Biochemist: The target is a type II toxin-antitoxin system RelE/ParE family toxin from Weeksellaceae.

Target sequence: MEVLLSSIAKNDIRLLMRVFKAEKERKDKYFLDKLKDTVQQIVKDSMQIGIKNKEMQVIKIENLPVTIHYIFEDNNHLLITAVFKE

Starting minibinder sequence: SEEEELKKLKKITKKLIKKIKDKEPDPEDKKEIKQIILDNWDFLEGLKSKSPKGSQAYYYAQFAIRIGEQFGEGFKEEAQQ

The two are predicted to dock like this:
Amino acid sequence: MEVLLSSIAKNDIRLLMRVFKAEKERKDKYFLDKLKDTVQQIVKDSMQIGIKNKEMQVIKIENLPVTIHYIFEDNNHLLITAVFKE
Amino acid sequence: SEEEELKKLKKITKKLIKKIKDKEPDPEDKKEIKQIILDNWDFLEGLKSKSPKGSQAYYYAQFAIRIGEQFGEGFKEEAQQ
Repeated sequence: MEVLLSSIAKNDIRLLMRVFKAEKERKDKYFLDKLKDTVQQIVKDSMQIGIKNKEMQVIKIENLPVTIHYIFEDNNHLLITAVFKE
Repeated sequence: SEEEELKKLKKITKKLIKKIKDKEPDPEDKKEIKQIILDNWDFLEGLKSKSPKGSQAYYYAQFAIRIGEQFGEGFKEEAQQ
């Protein structure tokens, strides 16, 4: 499974890294670690159930007011479309 | 119908995804993004406005509009004419 970040999501992540660092030292690293964990969970779940839903989906990052929007483009590609702070 | 609107919306959004998927869109891609958004603005804005938050139509319309806002410089001014 290849994970791709849209240019929108890349910019979302870059902005949120700056926002969280300004809030608290090392919160940007915590955010990045939780983002990676959540994306890995999406991939793991897709491997267990299979990819039957190619519509846009949303998942909340644990312990952060952040959601990840994503699409499975096909059986081998996951596209992250956005990363929103609530 | 709602199904046909969502199918059209997904087609528009997939065209936009090709421009932003792997790298920052170049100036030619930005012009194409702007044109795609202008050609479909009433449809995109209308669907986002009328669709429930959390629906597929809302999410796809939101994403398409965000692509236009970030890369289709000036499209809102032209779309209002």

Structural biologist: Every structure here, and every gain, loss or lack of change, is computed rather than measured.

Biochemist: What does P25I do to the starting binder, our first template?

Structural biologist: It makes a poorer predicted binder. The binder's loop proline only grazes target S7, while isoleucine rests against it. However, binder I20 and K23 each lose a backbone hydrogen bond to that serine. Proline's rigidity may help hold the loop in position.

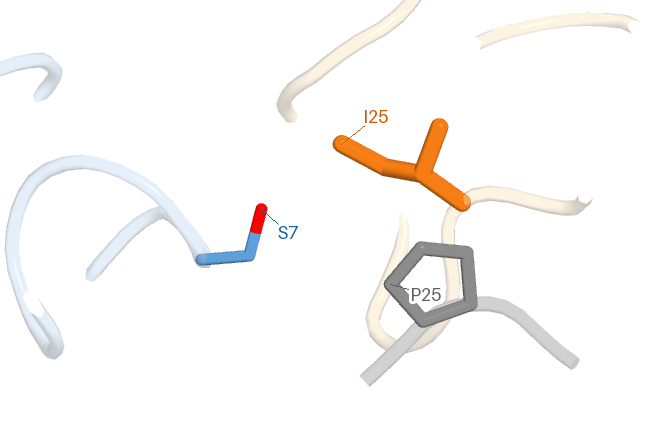
P25I beside target S7, with the old side chain gray, the new one orange and the target blue. Dashes in these pictures mark polar contacts in a single prediction; a bond that most other predictions lack is treated as absent in the text.

Biochemist: What about I20Q + Q62M?

Structural biologist: The pair is expected to reduce affinity. In the binder's first helix, the I20 backbone hydrogen-bonds with target S7, whereas glutamine only skims target S6, S7 and I8. In the third helix, methionine largely gives up the contact Q62 makes with target F84. Either substitution could be responsible.

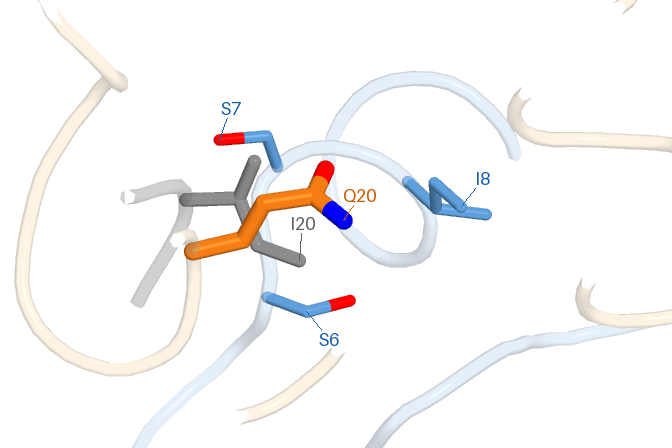
I20Q with target S6, S7 and I8.

Biochemist: How does G74Q fare?

Structural biologist: Predicted affinity falls. Neither residue at this loop position keeps contact with the target, though packing rearranges elsewhere, with binder F63 leaving target I8. Glycine may allow a backbone shape that glutamine resists, but the contacts offer no direct explanation.

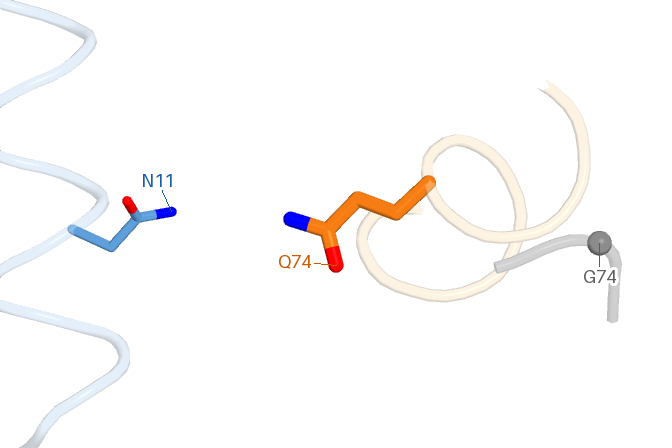
G74Q and target N11, with the old binder laid onto the new pose.

Biochemist: And I37V?

Structural biologist: That design is a much poorer predicted binder, with no reliable bound arrangement. I37 sits in the binder's second helix and has no lasting target contact. Removing a methyl group might disturb the binder's own packing, although that is conjecture.

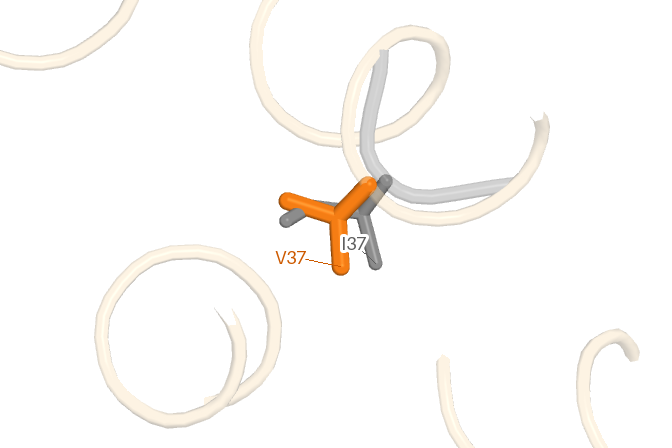
I37V laid onto the template's pose, with no target residue close enough to draw.

Biochemist: What happens with P25I + Q62F?

Structural biologist: Affinity is expected to drop. Isoleucine here only brushes target S7, as proline does, and phenylalanine lies against target F84, as glutamine does. Elsewhere, binder Y59 loses target M56, and binder Q70 stops packing against target N11. The aromatic pairing apparently offers too little to compensate.

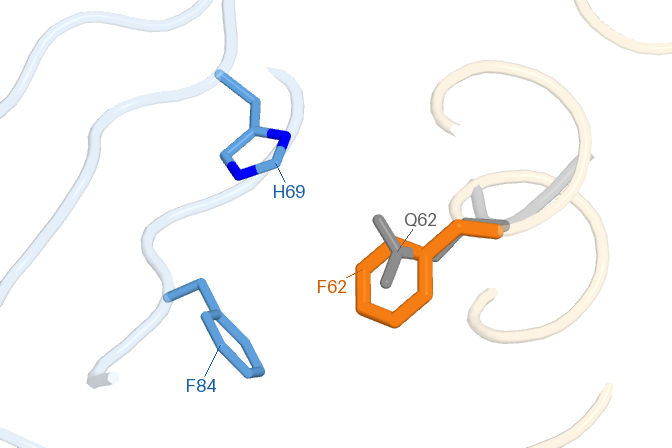
Q62F with target H69 and F84.

Biochemist: How about D22Q + P25Y?

Structural biologist: This is a poorer predicted binder. Tyrosine settles against target S7, but the binder's loop loses backbone hydrogen bonds from position 22 to target K10 and from K23 to target S7, and the pose shifts. Added bulk near that serine seems a poor trade for the original loop geometry.

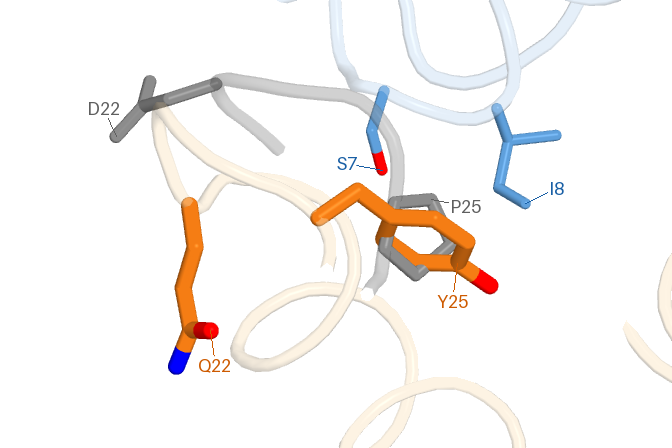
D22Q + P25Y near target S7 and I8, with the old binder laid onto the new pose.

Biochemist: What comes of I20T + Q56Y + F63Q?

Structural biologist: The combination is expected to enhance affinity greatly, and it becomes the template. Binder T20 preserves the backbone bonds with target S7. In the third helix, Y56 stays against target E55, gives up target M56 and hydrogen-bonds to target N53.

Binder Q63 loses phenylalanine's contact with target I8, but still lies against target M56 and T81 and adds a hydrogen bond to the T81 backbone. An amide can satisfy a polar group on a strand where a phenyl ring cannot, though this design alone cannot apportion the credit.

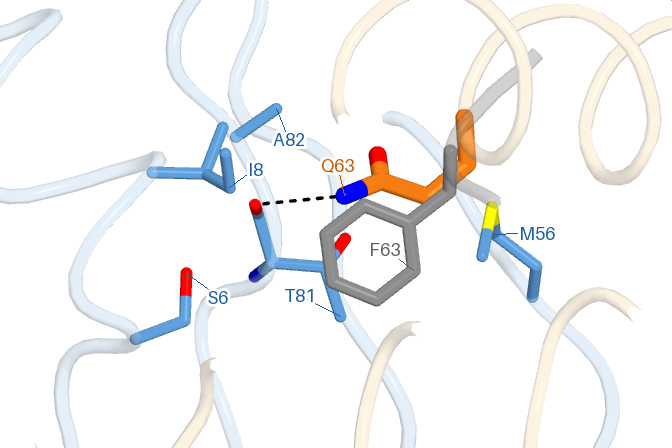
F63Q with target S6, I8, M56, T81 and A82.

Biochemist: On that template, what does Y60Q do?

Structural biologist: It sharply reduces predicted affinity, leaving no dependable pose. Y60, in the binder's third helix, hydrogen-bonds to target E55 and the M56 backbone while also leaning on M56. Glutamine can form hydrogen bonds too, but probably lacks the reach and broad surface to do both jobs.

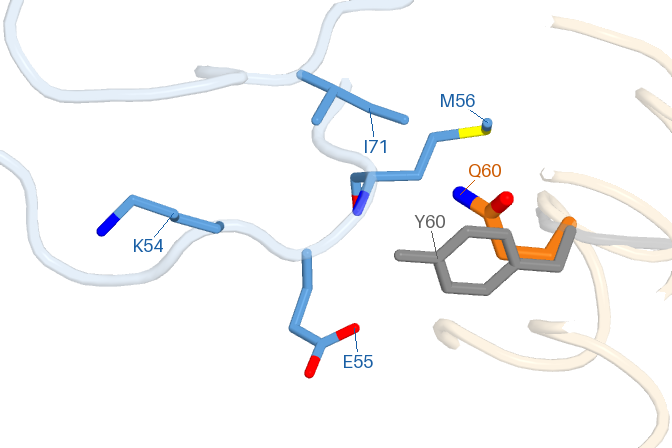
Y60Q laid onto the template's pose, with target K54, E55, M56 and I71.

Biochemist: And Y56D + Y60V?

Structural biologist: The result is a far poorer predicted binder whose placement is uncertain. The template's tyrosines engage target N53, E55 and M56. Valine has no hydrogen-bonding side chain, and aspartate brings negative charge near target E55. Given the previous design, losing binder Y60 may be explanation enough.

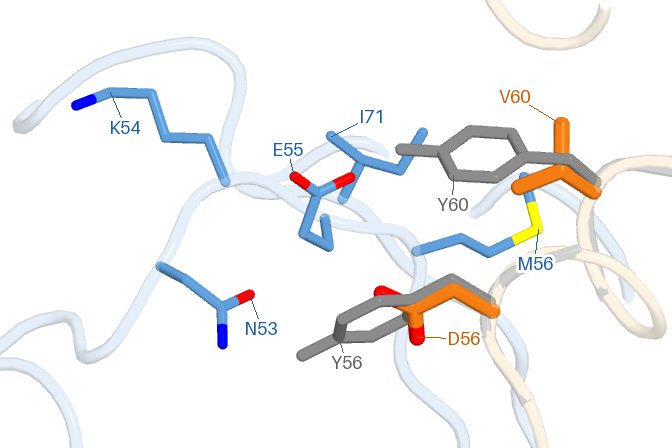
Y56D + Y60V laid onto the template's pose, with target residues including N53, E55 and M56.

Biochemist: What is the effect of Q63F?

Structural biologist: A large loss of affinity is expected. Phenylalanine contacts target M56, T81 and A82, but the hydrogen bond to the T81 backbone disappears, and binder F71 leaves target S7 and I8. This reversal isolates position 63, supporting glutamine's part in the earlier gain and suggesting that polar pairing matters more here than hydrophobic bulk.

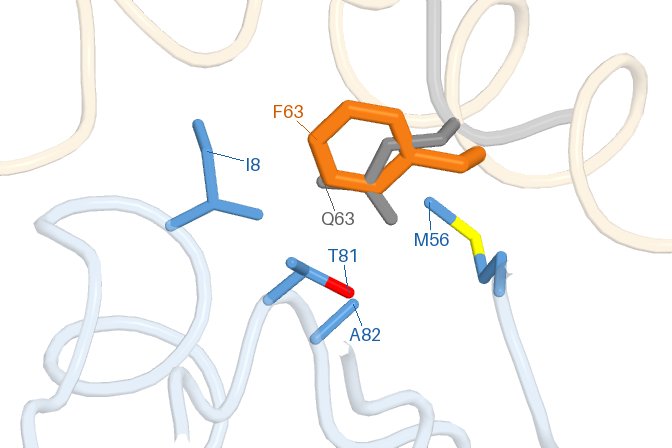
Q63F with target I8, M56, T81 and A82.

Biochemist: How does T13V + I67V compare?

Structural biologist: It is a better predicted binder and becomes the template. Position 13, in the binder's first helix, has no persistent target contact before or after. In the third helix, V67 meets target I8 just as isoleucine does.

Elsewhere, binder I17 gains packing against target T81, binder T20 reaches target I8, and binder Q62 hydrogen-bonds to target H69. The helices may seat more snugly, through either substitution or both.

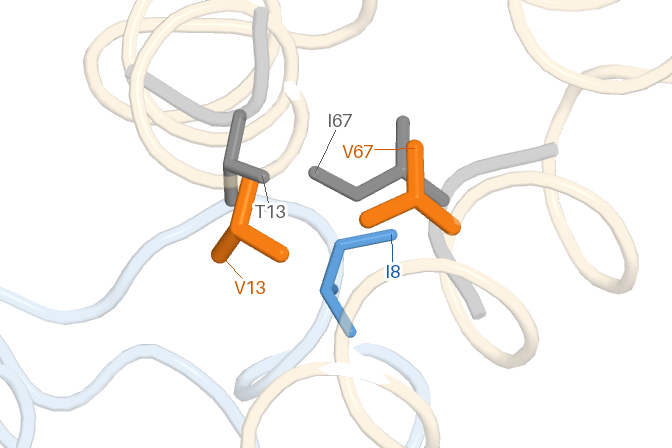
T13V + I67V with target I8.

Biochemist: What about F71R?

Structural biologist: It is expected to reduce affinity. The ring of F71, in the binder's third helix, covers target S7 and I8. Arginine replaces that packing with a hydrogen bond to the S7 backbone. Nonpolar cover at this spot seems worth more than the new bond.

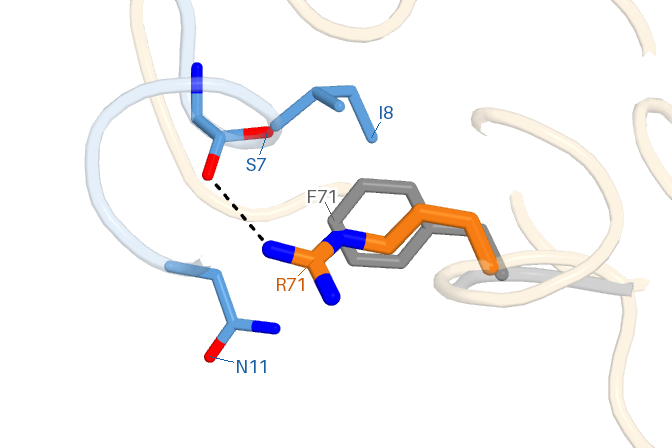
F71R with target S7, I8 and N11.

Biochemist: What follows from T20L + Q70L?

Structural biologist: Predicted binding is much weaker, and no convincing pose emerges. Q70, in the binder's third helix, hydrogen-bonds to target N11, D12 and the I8 backbone, which a leucine side chain cannot do. Leucine at binder position 20 might also crowd the close approach to target S7. Their effects cannot be separated.

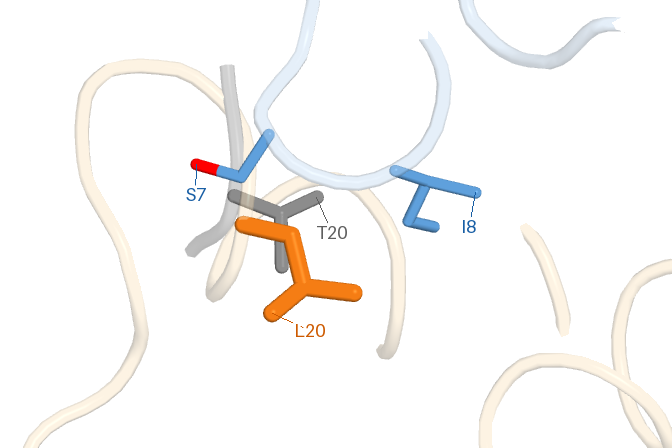
T20L with target S7 and I8.

Biochemist: And Y59L + Q63T?

Structural biologist: That gives a far poorer predicted binder, without a trustworthy placement. In the template's third helix, Y59 lies across target V58 and H69, while Q63 hydrogen-bonds to target H69 and T81. Leucine lacks the flat ring, and threonine, although polar, may be too short to replace glutamine.

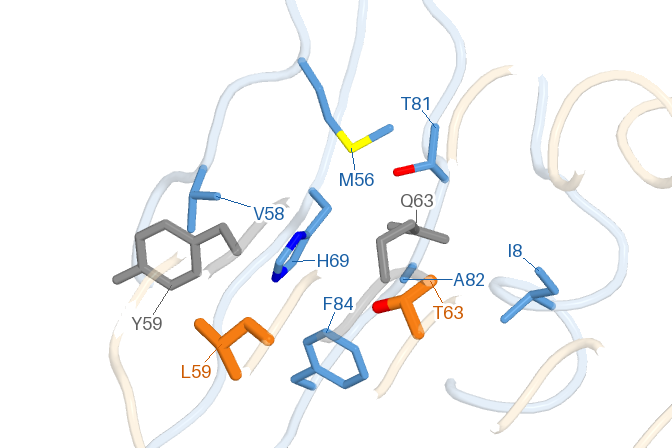
Y59L + Q63T with target residues including M56, V58, H69 and T81.

Biochemist: What does Y56E do?

Structural biologist: It is expected to enhance affinity, and the substitution joins the template. By now binder Y56 only grazes target N53 and M56, so there may be little to lose. Still, glutamate sits near the like-charged target E55, and binder Y60 loses its hydrogen bond to that residue. The contacts do not explain this gain.

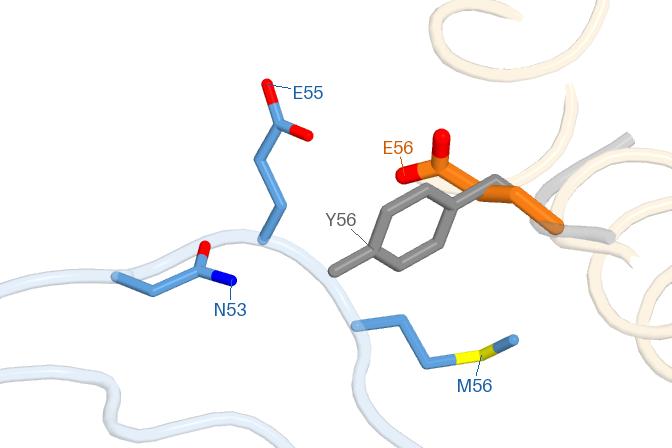
Y56E with target N53, E55 and M56.

Biochemist: How does K10H + K23S + Q62V fare?

Structural biologist: Expected affinity falls steeply, and the binder has no well-defined pose. In the template, first-helix K10 forms a salt bridge with target E55, which a shorter, mostly neutral histidine is unlikely to keep. Valine cannot reproduce the hydrogen bond from binder Q62 to target H69. Binder loop residue K23 only brushes target S7, but none of the substitutions can be singled out.

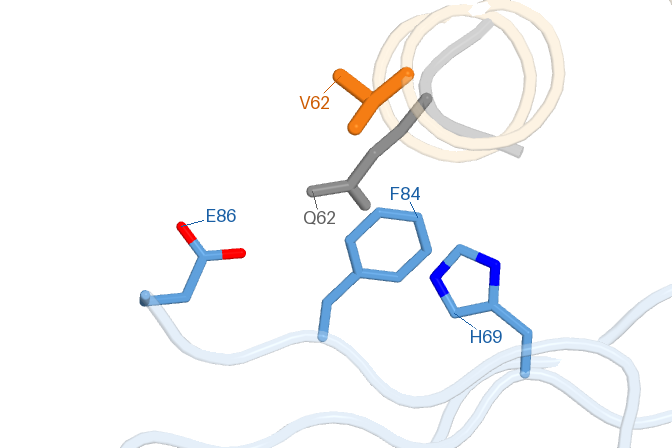
Q62V laid onto the template's pose, with target H69, F84 and E86.

Biochemist: Which design is best overall?

Structural biologist: The one carrying T13V + I20T + Q56E + F63Q + I67V relative to the start. It is a far better predicted binder than the original, with a confidently modelled interface.

Final sequence: SEEEELKKLKKIVKKLIKKTKDKEPDPEDKKEIKQIILDNWDFLEGLKSKSPKGSEAYYYAQQAIRVGEQFGEGFKEEAQQ

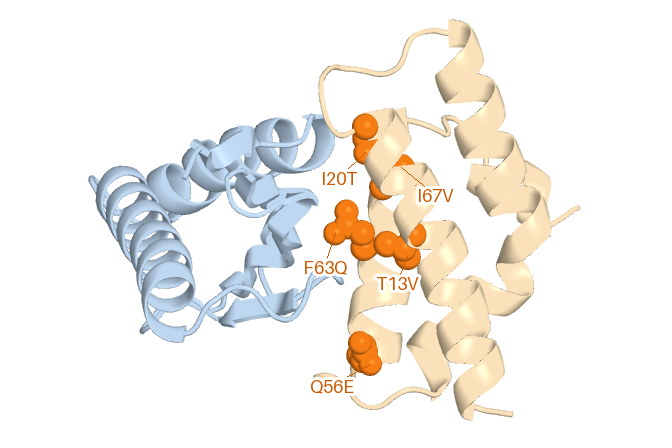
The final complex, with the target pale blue, the binder pale orange and side chains that differ from the start as orange spheres.

Biochemist: So what does this target want from a binder?

Structural biologist: The predictions favor a third helix that combines packing with well-placed hydrogen bonds. Single substitutions give the clearest support to glutamine at 63, bonding to target T81; tyrosine at 60, against target M56; and phenylalanine at 71, covering target S7 and I8.

Combined substitutions suggest, less firmly, keeping binder Y59 against target V58 and H69, binder Q62 by target H69 and F84, and binder Q70 bonded to target N11 and D12. The favored design also has a compact threonine at 20, its backbone bonded to target S7, and valine at 67 against target I8. Binder K10, K21 and R66 form salt bridges with target E55, E73 and D12, respectively, though none is tested alone. Glutamate is preferred to tyrosine at binder position 56, for unclear reasons.

The predictions argue against replacing the binder's interface glutamines with hydrophobic residues, or its rings at 60 and 71 with flexible polar chains. They also favor leaving binder P25, I37 and G74 alone, even though these make little or no contact with the target.